The starting design is an antibody Fv directed against a DUF1871 family protein from Paenibacillus. All structures and binding outcomes described here are computed predictions, with no affinity measurement behind them.

Target sequence: MTKKITLIINDWNPIEIYPLLDIEYDSEVKQIYELLTLNDTKYELAEKIYQVFEKNFGKLFQNTLIECEVIAEKILNALNN

Starting design: VH: EVQLQQSGAELVKAGASVKLSCPASGLDFELNYMHWVKQRPEQGLEWIGRILPLTGSTKFDPKFQGKATITADTSSNTAYLQLSSLTSEDTAVYYCARSENKALDYWGQGTTLTVSS VL: DIQMTQSSSSFSVSLGDRVTITCKATEDLDNQLAWYQQKPGSAPRLLISGAFTLQTGVPSRFSGSGSGKDYTLSITSLQTEDVATYYCQQDYKLPYTFGGGTKLEIK

This is the structural model for those sequences.
């Protein structure tokens, strides 16, 4: 389950870290997975994603909540398969 | 074992479009990046772009923006490369390749595209 | 974009030789470099990833070394099947880029 979330977050690479190691966002993925509930809408998950990245990266995280909604939708779609 | 079985050679007129296919087997298709690489003798190997089939997300070398479109069909485990507005510069061998992370560890046999005037 | 330079386009070599192929990048790659072998009429084959990691099925006479911007592929005791073109490629950041290739030819 978390492998799909890891792939999505690493592909997104919102902090623009180079080189991007497989484990770079493991902490954020773990935190998102722990906050995720079975019935989250993309809007609810997007707020969780935003807060995890804001907490962990502060001003380095420049992405909007709308961008997080796109990512949340990708995560929810991947988990339903 | 991972296998990438590319479509056969194409002869296409300048100005047209072509869509090359790369059916894949022996892997969890949606969890692997599928890449396309162009090879011309004088220009060596050029990375075109990649797709993550899980999401359909693509990334391209800027020089291929507007020329190349990459898609994937998870129901058939097939990646596609579409090239538009073909010119003689597009005559090349096109490879698909897989990565789990970064390095391209499995390659298709290549599809030769010839663009005629 | 990161430019990759292989300074020699070809080498004349003898069987049993130790051969060293060099690759230079315009930026520090932090070892995010791959080596490929390509024989005429065939697709490239991954030999080494992460500058040093030999791929499964690749003979132990192949090795990678280097750091920063400068990397090498070494072949000890060259065999006839090693006659090919060798490409380096950075996978440090997008877009990925290849060196121009180094062709080995038997004397």
């Amino acid at each position: 389950m978390t492998k799909k979330i890891t792939l999505i977050i690493n592909d997104w690479n919102p902090i623009e870290i180079y080189p991007l190691l497989d484990i770079e966002y493991d902490s954020e993925v773990k935190q998102i997975y722990e906050l995720l509930t079975l019935n989250d809408t993309k809007y609810e998950l997007a707020e969780k994603i935003y807060q995890v990245f804001e907490k962990n990266f502060g001003k380095l995280f420049q992405n909007t909540l709308i961008e997080c909604e796109v990512i949340a939708e990708k995560i929810l779609n991947a988990l339903n398969n | 074992e991972v296998q990438l079985q590319q479509s056969g050679a194409e002869l296409v007129k300048a100005g047209a479009s072509v869509k090359l296919s790369c059916p894949a087997s022996g892997l969890d298709f949606e969890l692997n990046y599928m890449h396309w690489v162009k090879q011309r003798p004088e220009q060596g190997l050029e990375w075109i772009g990649r797709i993550l089939p899980l999401t359909g997300s693509t990334k391209f070398d800027p020089k291929f923006q507007g020329k190349a479109t990459i898609t994937a069909d998870t129901s058939s485990n097939t990646a596609y490369l579409q090239l538009s507005s073909l010119t003689s510069e597009d005559t090349a061998v096109y490879y698909c390749a897989r990565s789990e992370n970064k390095a391209l560890d499995y390659w298709g046999q290549g599809t030769t595209l010839t663009v005629s005037s | 974009d990161i430019q990759m330079t292989q300074s020699s386009s070809s080498f004349s070599v003898s069987l049993g030789d130790r051969v060293t192929i060099t690759c230079k990048a315009t930026e520090d790659l932090d070892n995010q470099l791959a080596w490929y072998q390509q024989k005429p009429g065939s697709a490239p084959r991954l030999l080494i990833s992460g500058a040093f990691t030999l791929q499964t099925g690749v003979p132990s006479r192949f090795s990678g070394s280097g750091s920063g911007k400068d990397y090498t592929l070494s072949i000890t005791s060259l065999q006839t099947e090693d006659v090919a073109t060798y490409y380096c490629q950075q996978d440090y950041k997008l877009p990925y880029t290849f060196g121009g290739g180094t062709k080995l030819e038997i004397k």

Binder residues carry the prefix H: (heavy chain) or L: (light chain) and are numbered sequentially along each chain. Unprefixed residues belong to the target.

The heavy chain sits against a helical surface, where H:Tyr33, H:Arg50, H:Ser57 and H:Lys59 make polar contacts with target Asp11. Beside them, H:Leu31, H:Leu52, H:Leu54 and H:Thr55 cover a patch around Leu7 and Ile8, and H:Glu30 forms a salt bridge with Lys4. Along a target loop, the light chain meets Tyr18 and Pro19, while H:Asn101 reaches Asp22. Each step modifies the parent, meaning the best design so far.

## Step 1: L:Y96F

L:Tyr96, in CDR-L3, has no stable contact with the target, and this replacement removes its hydroxyl. Predicted binding is stronger, and the variant becomes the parent. L:Phe96 also makes no lasting contact, so the contacts do not explain the gain.

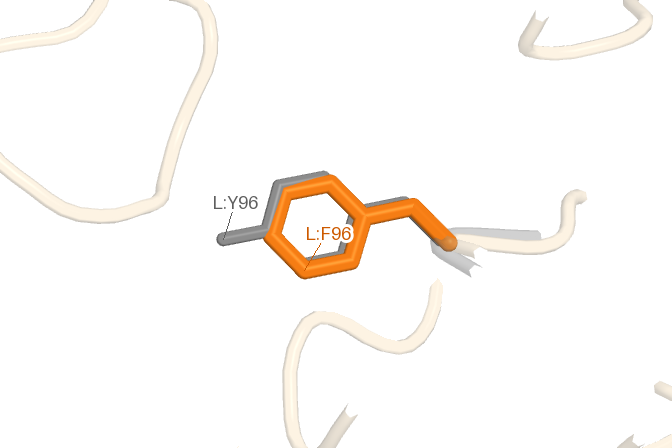
L:Y96F is shown with the old side chain gray and the new one orange; target residues, blue in close-ups, are too distant to appear. These views use one predicted model apiece and draw its polar contacts as dashes; the text goes by what most predictions agree on, which may be fewer bonds.

## Step 2: H:Y33K + H:K59R

H:Tyr33 lies against target Asp11 and hydrogen-bonds to it, while H:Lys59 bonds to its backbone. With both replaced, predicted affinity falls sharply. The variant cannot be placed reliably on the target. Added positive charge may be a poor substitute for the ring's fit, though either replacement could be responsible.

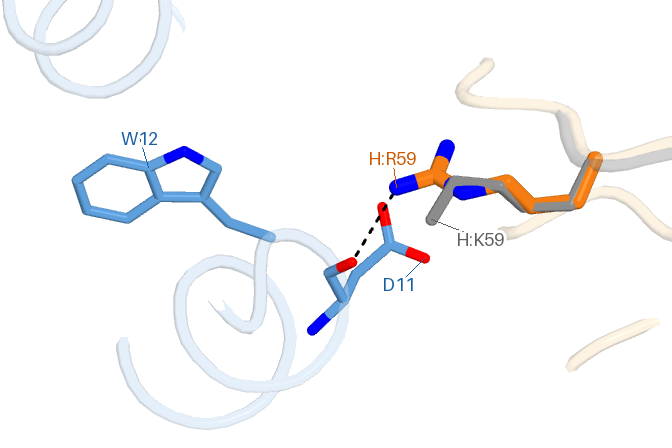
H:K59R is shown beside target Asp11 and Trp12.

## Step 3: H:L54Y

H:Leu54, in CDR-H2, nestles among target Lys4, Leu7, Ile8 and Ala78. Tyrosine here is predicted to be very harmful. No dependable binding geometry emerges, perhaps because the larger, rigid ring does not fit a recess that suits leucine.

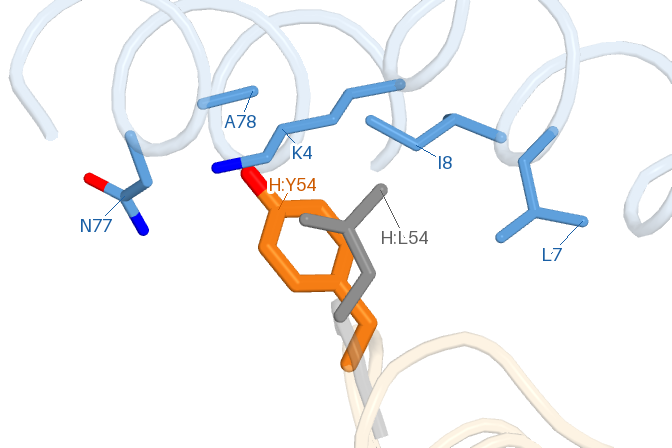
H:L54Y appears among target Lys4, Leu7, Ile8, Asn77 and Ala78.

## Step 4: H:Y33H + L:K93R

In the parent, H:Tyr33 engages target Asp11 and L:Lys93 rests on Tyr18. The modelled interaction gets much weaker. L:Arg93 still meets Tyr18, and H:His33 keeps the hydrogen bond to Asp11 but loses the packing. The larger tyrosine ring may therefore matter, although its effect is not isolated.

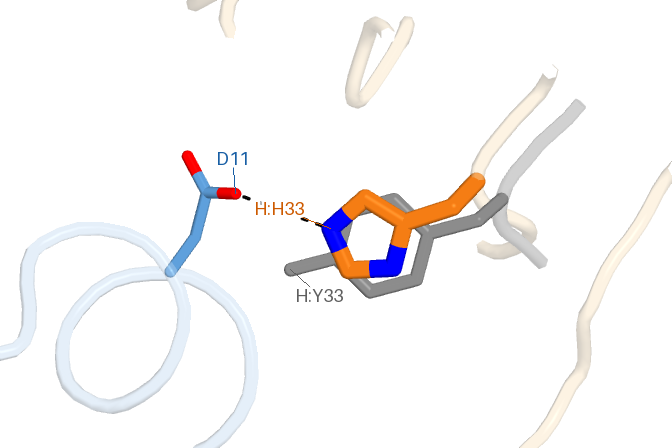
H:Y33H is shown with target Asp11.

## Step 5: H:S57R + L:D30E

H:Ser57 hydrogen-bonds to target Asp11, and L:Asp30 touches Pro19. Lengthening both side chains is expected to hurt greatly. The resulting pose is uncertain. Arginine complements the charge of Asp11, but may be too bulky for the serine's site.

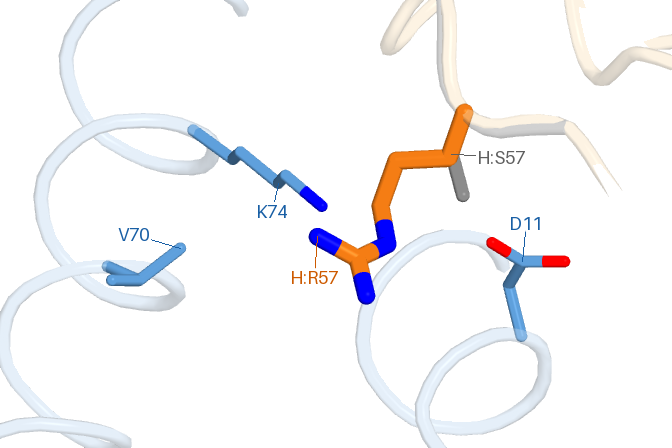
H:S57R, overlaid on the parent's pose, is drawn with target Asp11, Val70 and Lys74.

## Step 6: H:L52N

H:Leu52, in CDR-H2, lies against target Leu7 and Asp11. With asparagine, predicted binding is far weaker, and no convincing complex is found. Since the two side chains are similar in size, the likely cause is a polar amide where Leu7 needs a nonpolar partner.

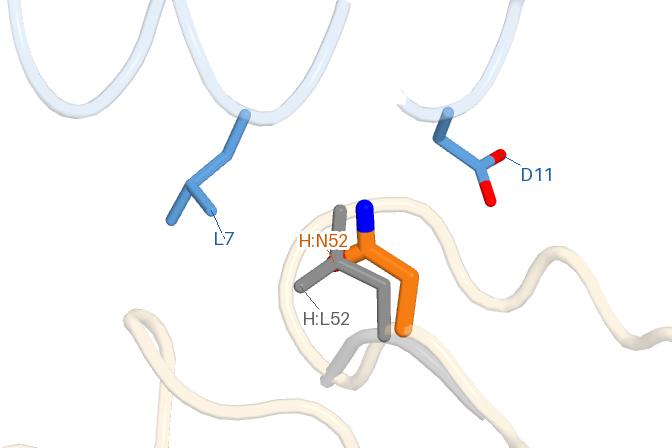
H:L52N appears beside target Leu7 and Asp11.

## Step 7: H:N101I + L:Y92N

H:Asn101, in CDR-H3, hydrogen-bonds to target Asp22, and L:Tyr92, in CDR-L3, covers Tyr18 and Pro19. Predicted affinity falls steeply, and the new contacts cannot be assigned with confidence. Isoleucine has no side-chain donor and asparagine has no ring, so either replacement could loosen the hold on the target loop.

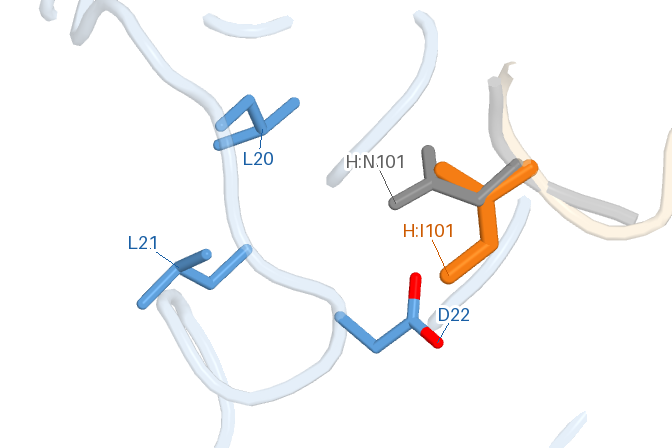
H:N101I, overlaid on the parent's pose, is shown with target Leu20, Leu21 and Asp22.

## Step 8: H:L31I + L:K93Q

H:Leu31, in CDR-H1, contacts target Lys3 and Leu7, while L:Lys93 contacts Tyr18. The pair of replacements is predicted to be strongly harmful. Both new residues keep the same partners, which leaves the loss unexplained by contacts. Altered branching or the missing charge might contribute.

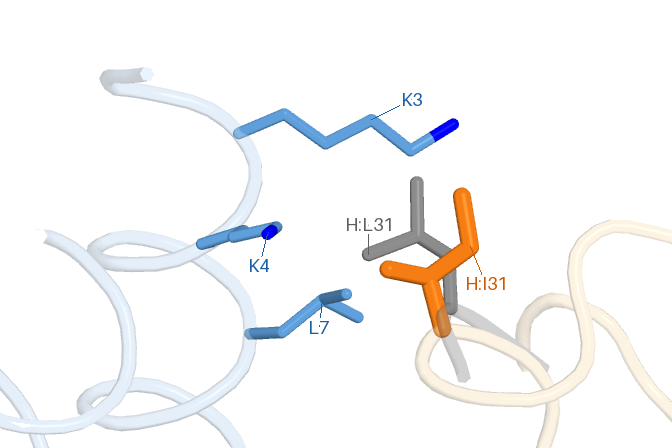
H:L31I is drawn with target Lys3, Lys4 and Leu7.

## Step 9: H:L31I + H:K102R

The same replacement of H:Leu31, beside target Lys3 and Leu7, now accompanies one at H:Lys102, which only grazes Pro19 and Leu20. The modelled interaction gets weaker. H:Ile31 keeps its partners and H:Arg102 gains a hydrogen bond to the Leu20 backbone, but H:Leu54 loses contact with Leu7. Disturbed packing on the helix may outweigh the new bond.

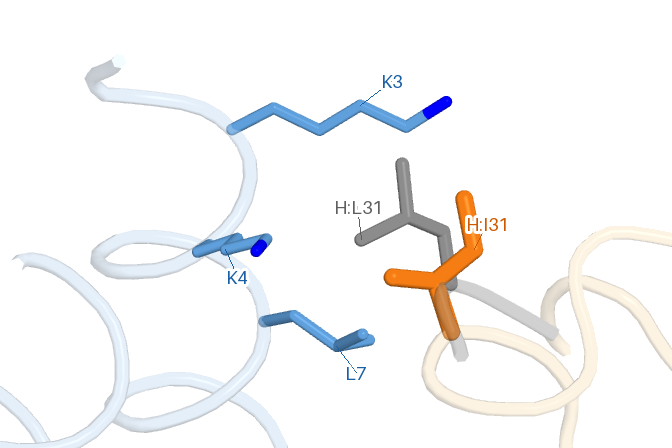
H:L31I in this variant is shown near target Lys3, Lys4 and Leu7.

## Step 10: H:P53V + H:N101S

H:Pro53, in CDR-H2, has no persistent target contact, whereas H:Asn101 bonds to Asp22. Predicted affinity rises, and both replacements pass into the parent. H:Ser101 retains the bond, and H:Val53 gains no stable contact. A smaller donor may fit better, or removing proline may relax CDR-H2, but the contacts do not settle the matter.

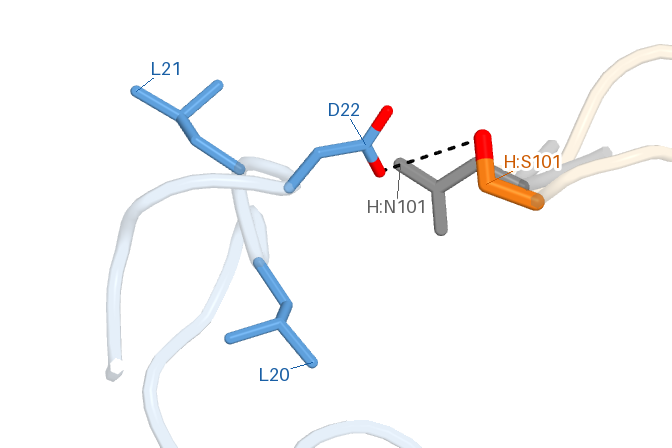
H:N101S appears with target Leu20, Leu21 and Asp22.

## Step 11: H:S101N + L:F96Y

H:Ser101, bonded to target Asp22, and L:Phe96, without a stable contact, return to their starting identities. Predicted binding is much weaker. H:Asn101 now scarcely reaches Asp22, and L:Tyr96 adds no contact. Only H:Val53 distinguishes this variant from the start, so valine alone seems unable to supply the earlier gains.

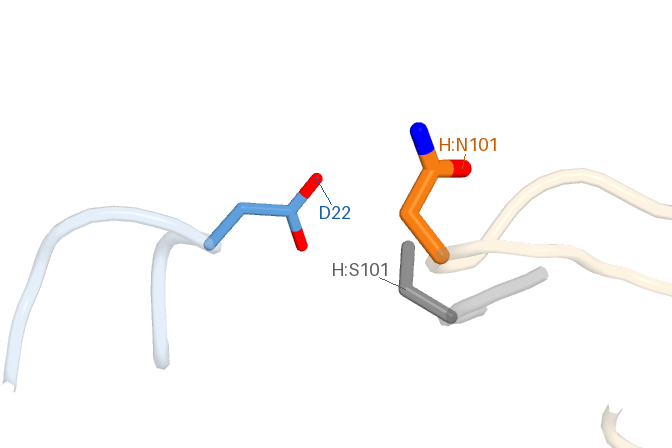
H:S101N is shown beside target Asp22.

## Step 12: L:N31G

L:Asn31, in CDR-L1, makes no sustained contact with the target. Removing its side chain is predicted to be harmless but brings no clear gain, so the parent is kept. Glycine makes no such contact either, consistent with a peripheral position.

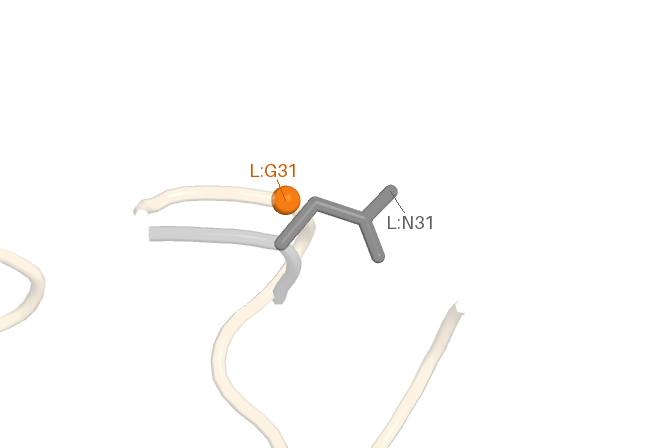
L:N31G is shown with no target residue near enough to draw.

## Step 13: H:S57K + H:E100I

H:Ser57 bonds to target Asp11, and H:Glu100 only brushes Leu7. These replacements are expected to hurt severely. No reliable pose is obtained. As in step 5, a long basic residue in place of H:Ser57 may crowd the site, though both variants carry a second change.

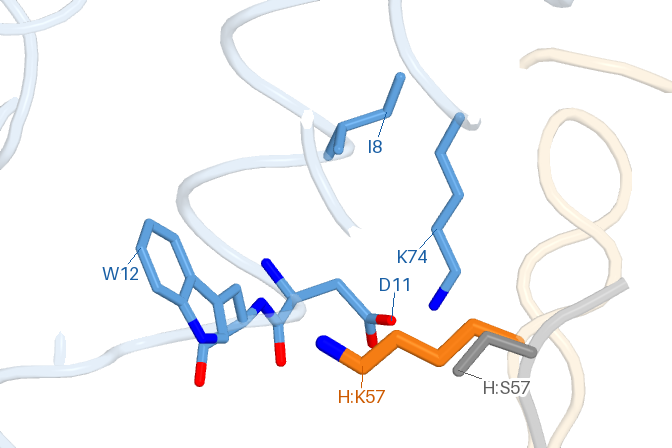
H:S57K, overlaid on the parent's pose, appears with target Ile8, Asp11, Trp12 and Lys74.

## Step 14: H:T55D + L:Q32W

H:Thr55 sits against target Ile8 and Lys74, and L:Gln32 against Pro19. Predicted affinity falls. Both positions keep those contacts, H:Asp55 adds a salt bridge to Lys74, L:Trp32 reaches Leu21, and H:Lys59 gains a salt bridge to Asp11. However, H:Asp55 brings negative charge close to Asp11, and L:Asp30 loses Pro19. These costs plausibly exceed the gains.

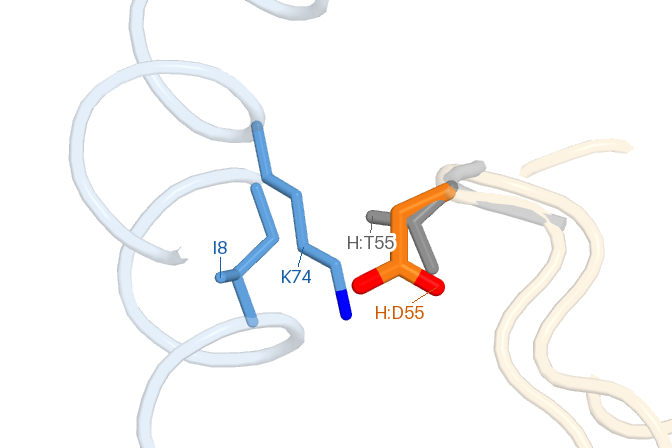
H:T55D is drawn with target Ile8 and Lys74.

## Step 15: L:F52S

L:Phe52, in CDR-L2, does not steadily engage the target. With serine, predicted binding is essentially unchanged, and the parent stays. Serine likewise finds no partner, suggesting that the ring contributes little to the interface.

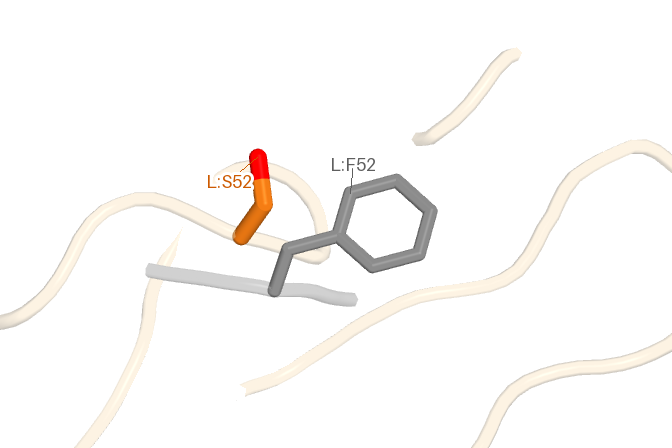
L:F52S appears with no target residue within drawing range.

## Step 16: H:L31Y + H:S101D

H:Leu31 touches target Lys3 and Leu7, while H:Ser101 bonds to Asp22. Together the replacements weaken the modelled interaction. H:Tyr31 extends its contacts to Lys4, but H:Asp101 loses the hydrogen bond and hardly meets Asp22. Exchanging a donor for a carboxylate opposite an acidic residue is a likely cost.

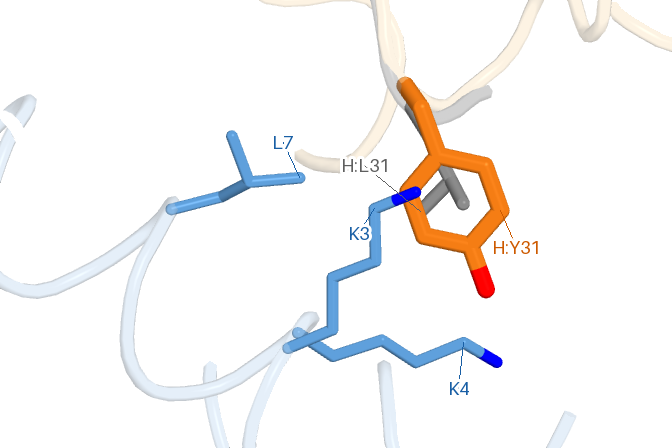
H:L31Y is shown among target Lys3, Lys4 and Leu7.

## Step 17: H:R50Q + H:A103I

H:Arg50 forms a salt bridge with target Asp11, and H:Ala103, in CDR-H3, has no stable target contact. The pair of replacements is predicted to be helpful, and both are kept. H:Gln50 only skims Asp11, but H:Lys59 now supplies a salt bridge to it, which may compensate. H:Ile103 gains no lasting contact and might act through packing within the antibody. Neither replacement can be credited alone.

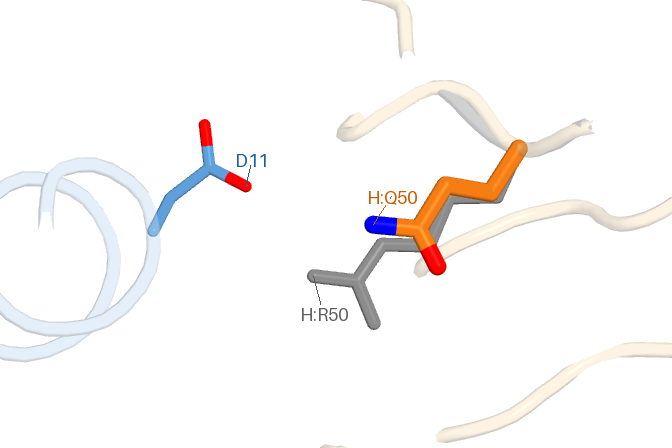
H:R50Q is drawn beside target Asp11.

## The resulting design

The best design overall carries L:Y96F + H:P53V + H:N101S + H:R50Q + H:A103I. Its predicted binding is far stronger than that of the start, and its interface is modelled with confidence.

Final design: VH: EVQLQQSGAELVKAGASVKLSCPASGLDFELNYMHWVKQRPEQGLEWIGQILVLTGSTKFDPKFQGKATITADTSSNTAYLQLSSLTSEDTAVYYCARSESKILDYWGQGTTLTVSS VL: DIQMTQSSSSFSVSLGDRVTITCKATEDLDNQLAWYQQKPGSAPRLLISGAFTLQTGVPSRFSGSGSGKDYTLSITSLQTEDVATYYCQQDYKLPFTFGGGTKLEIK

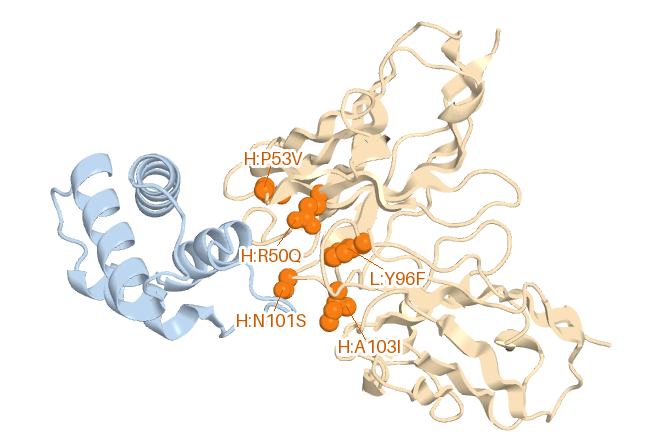
The final complex shows the target in pale blue, the binder in pale orange, and side chains that differ from the start as orange spheres.

The predictions favor a close-fitting polar cluster around target Asp11: an aromatic donor at H:Tyr33, a small hydroxyl at H:Ser57 and a positive charge, which H:Lys59 can provide without H:Arg50. On the neighboring patch around Leu7 and Ile8, they favor aliphatic side chains, most clearly H:Leu52 and H:Leu54, each tested singly. H:Leu31 and neutral H:Thr55 complete that packing, and acidic H:Glu30 pairs with Lys4. At the target loop, the preferred arrangement places a small neutral donor, H:Ser101, opposite Asp22 and the ring of L:Tyr92 over Tyr18 and Pro19, supported by L:Asp30, L:Gln32 and L:Lys93.

The predictions disfavor a polar amide in place of H:Leu52 and a bulky ring in place of H:Leu54. Less certainly, because the evidence comes from paired replacements, they argue against replacing H:Tyr33 or H:Leu31, putting long basic residues at H:Ser57, or bringing acidic groups near Asp11 or Asp22. Additional contacts do not by themselves improve predicted binding; the favored variants preserve the central packing and adjust the residues around it.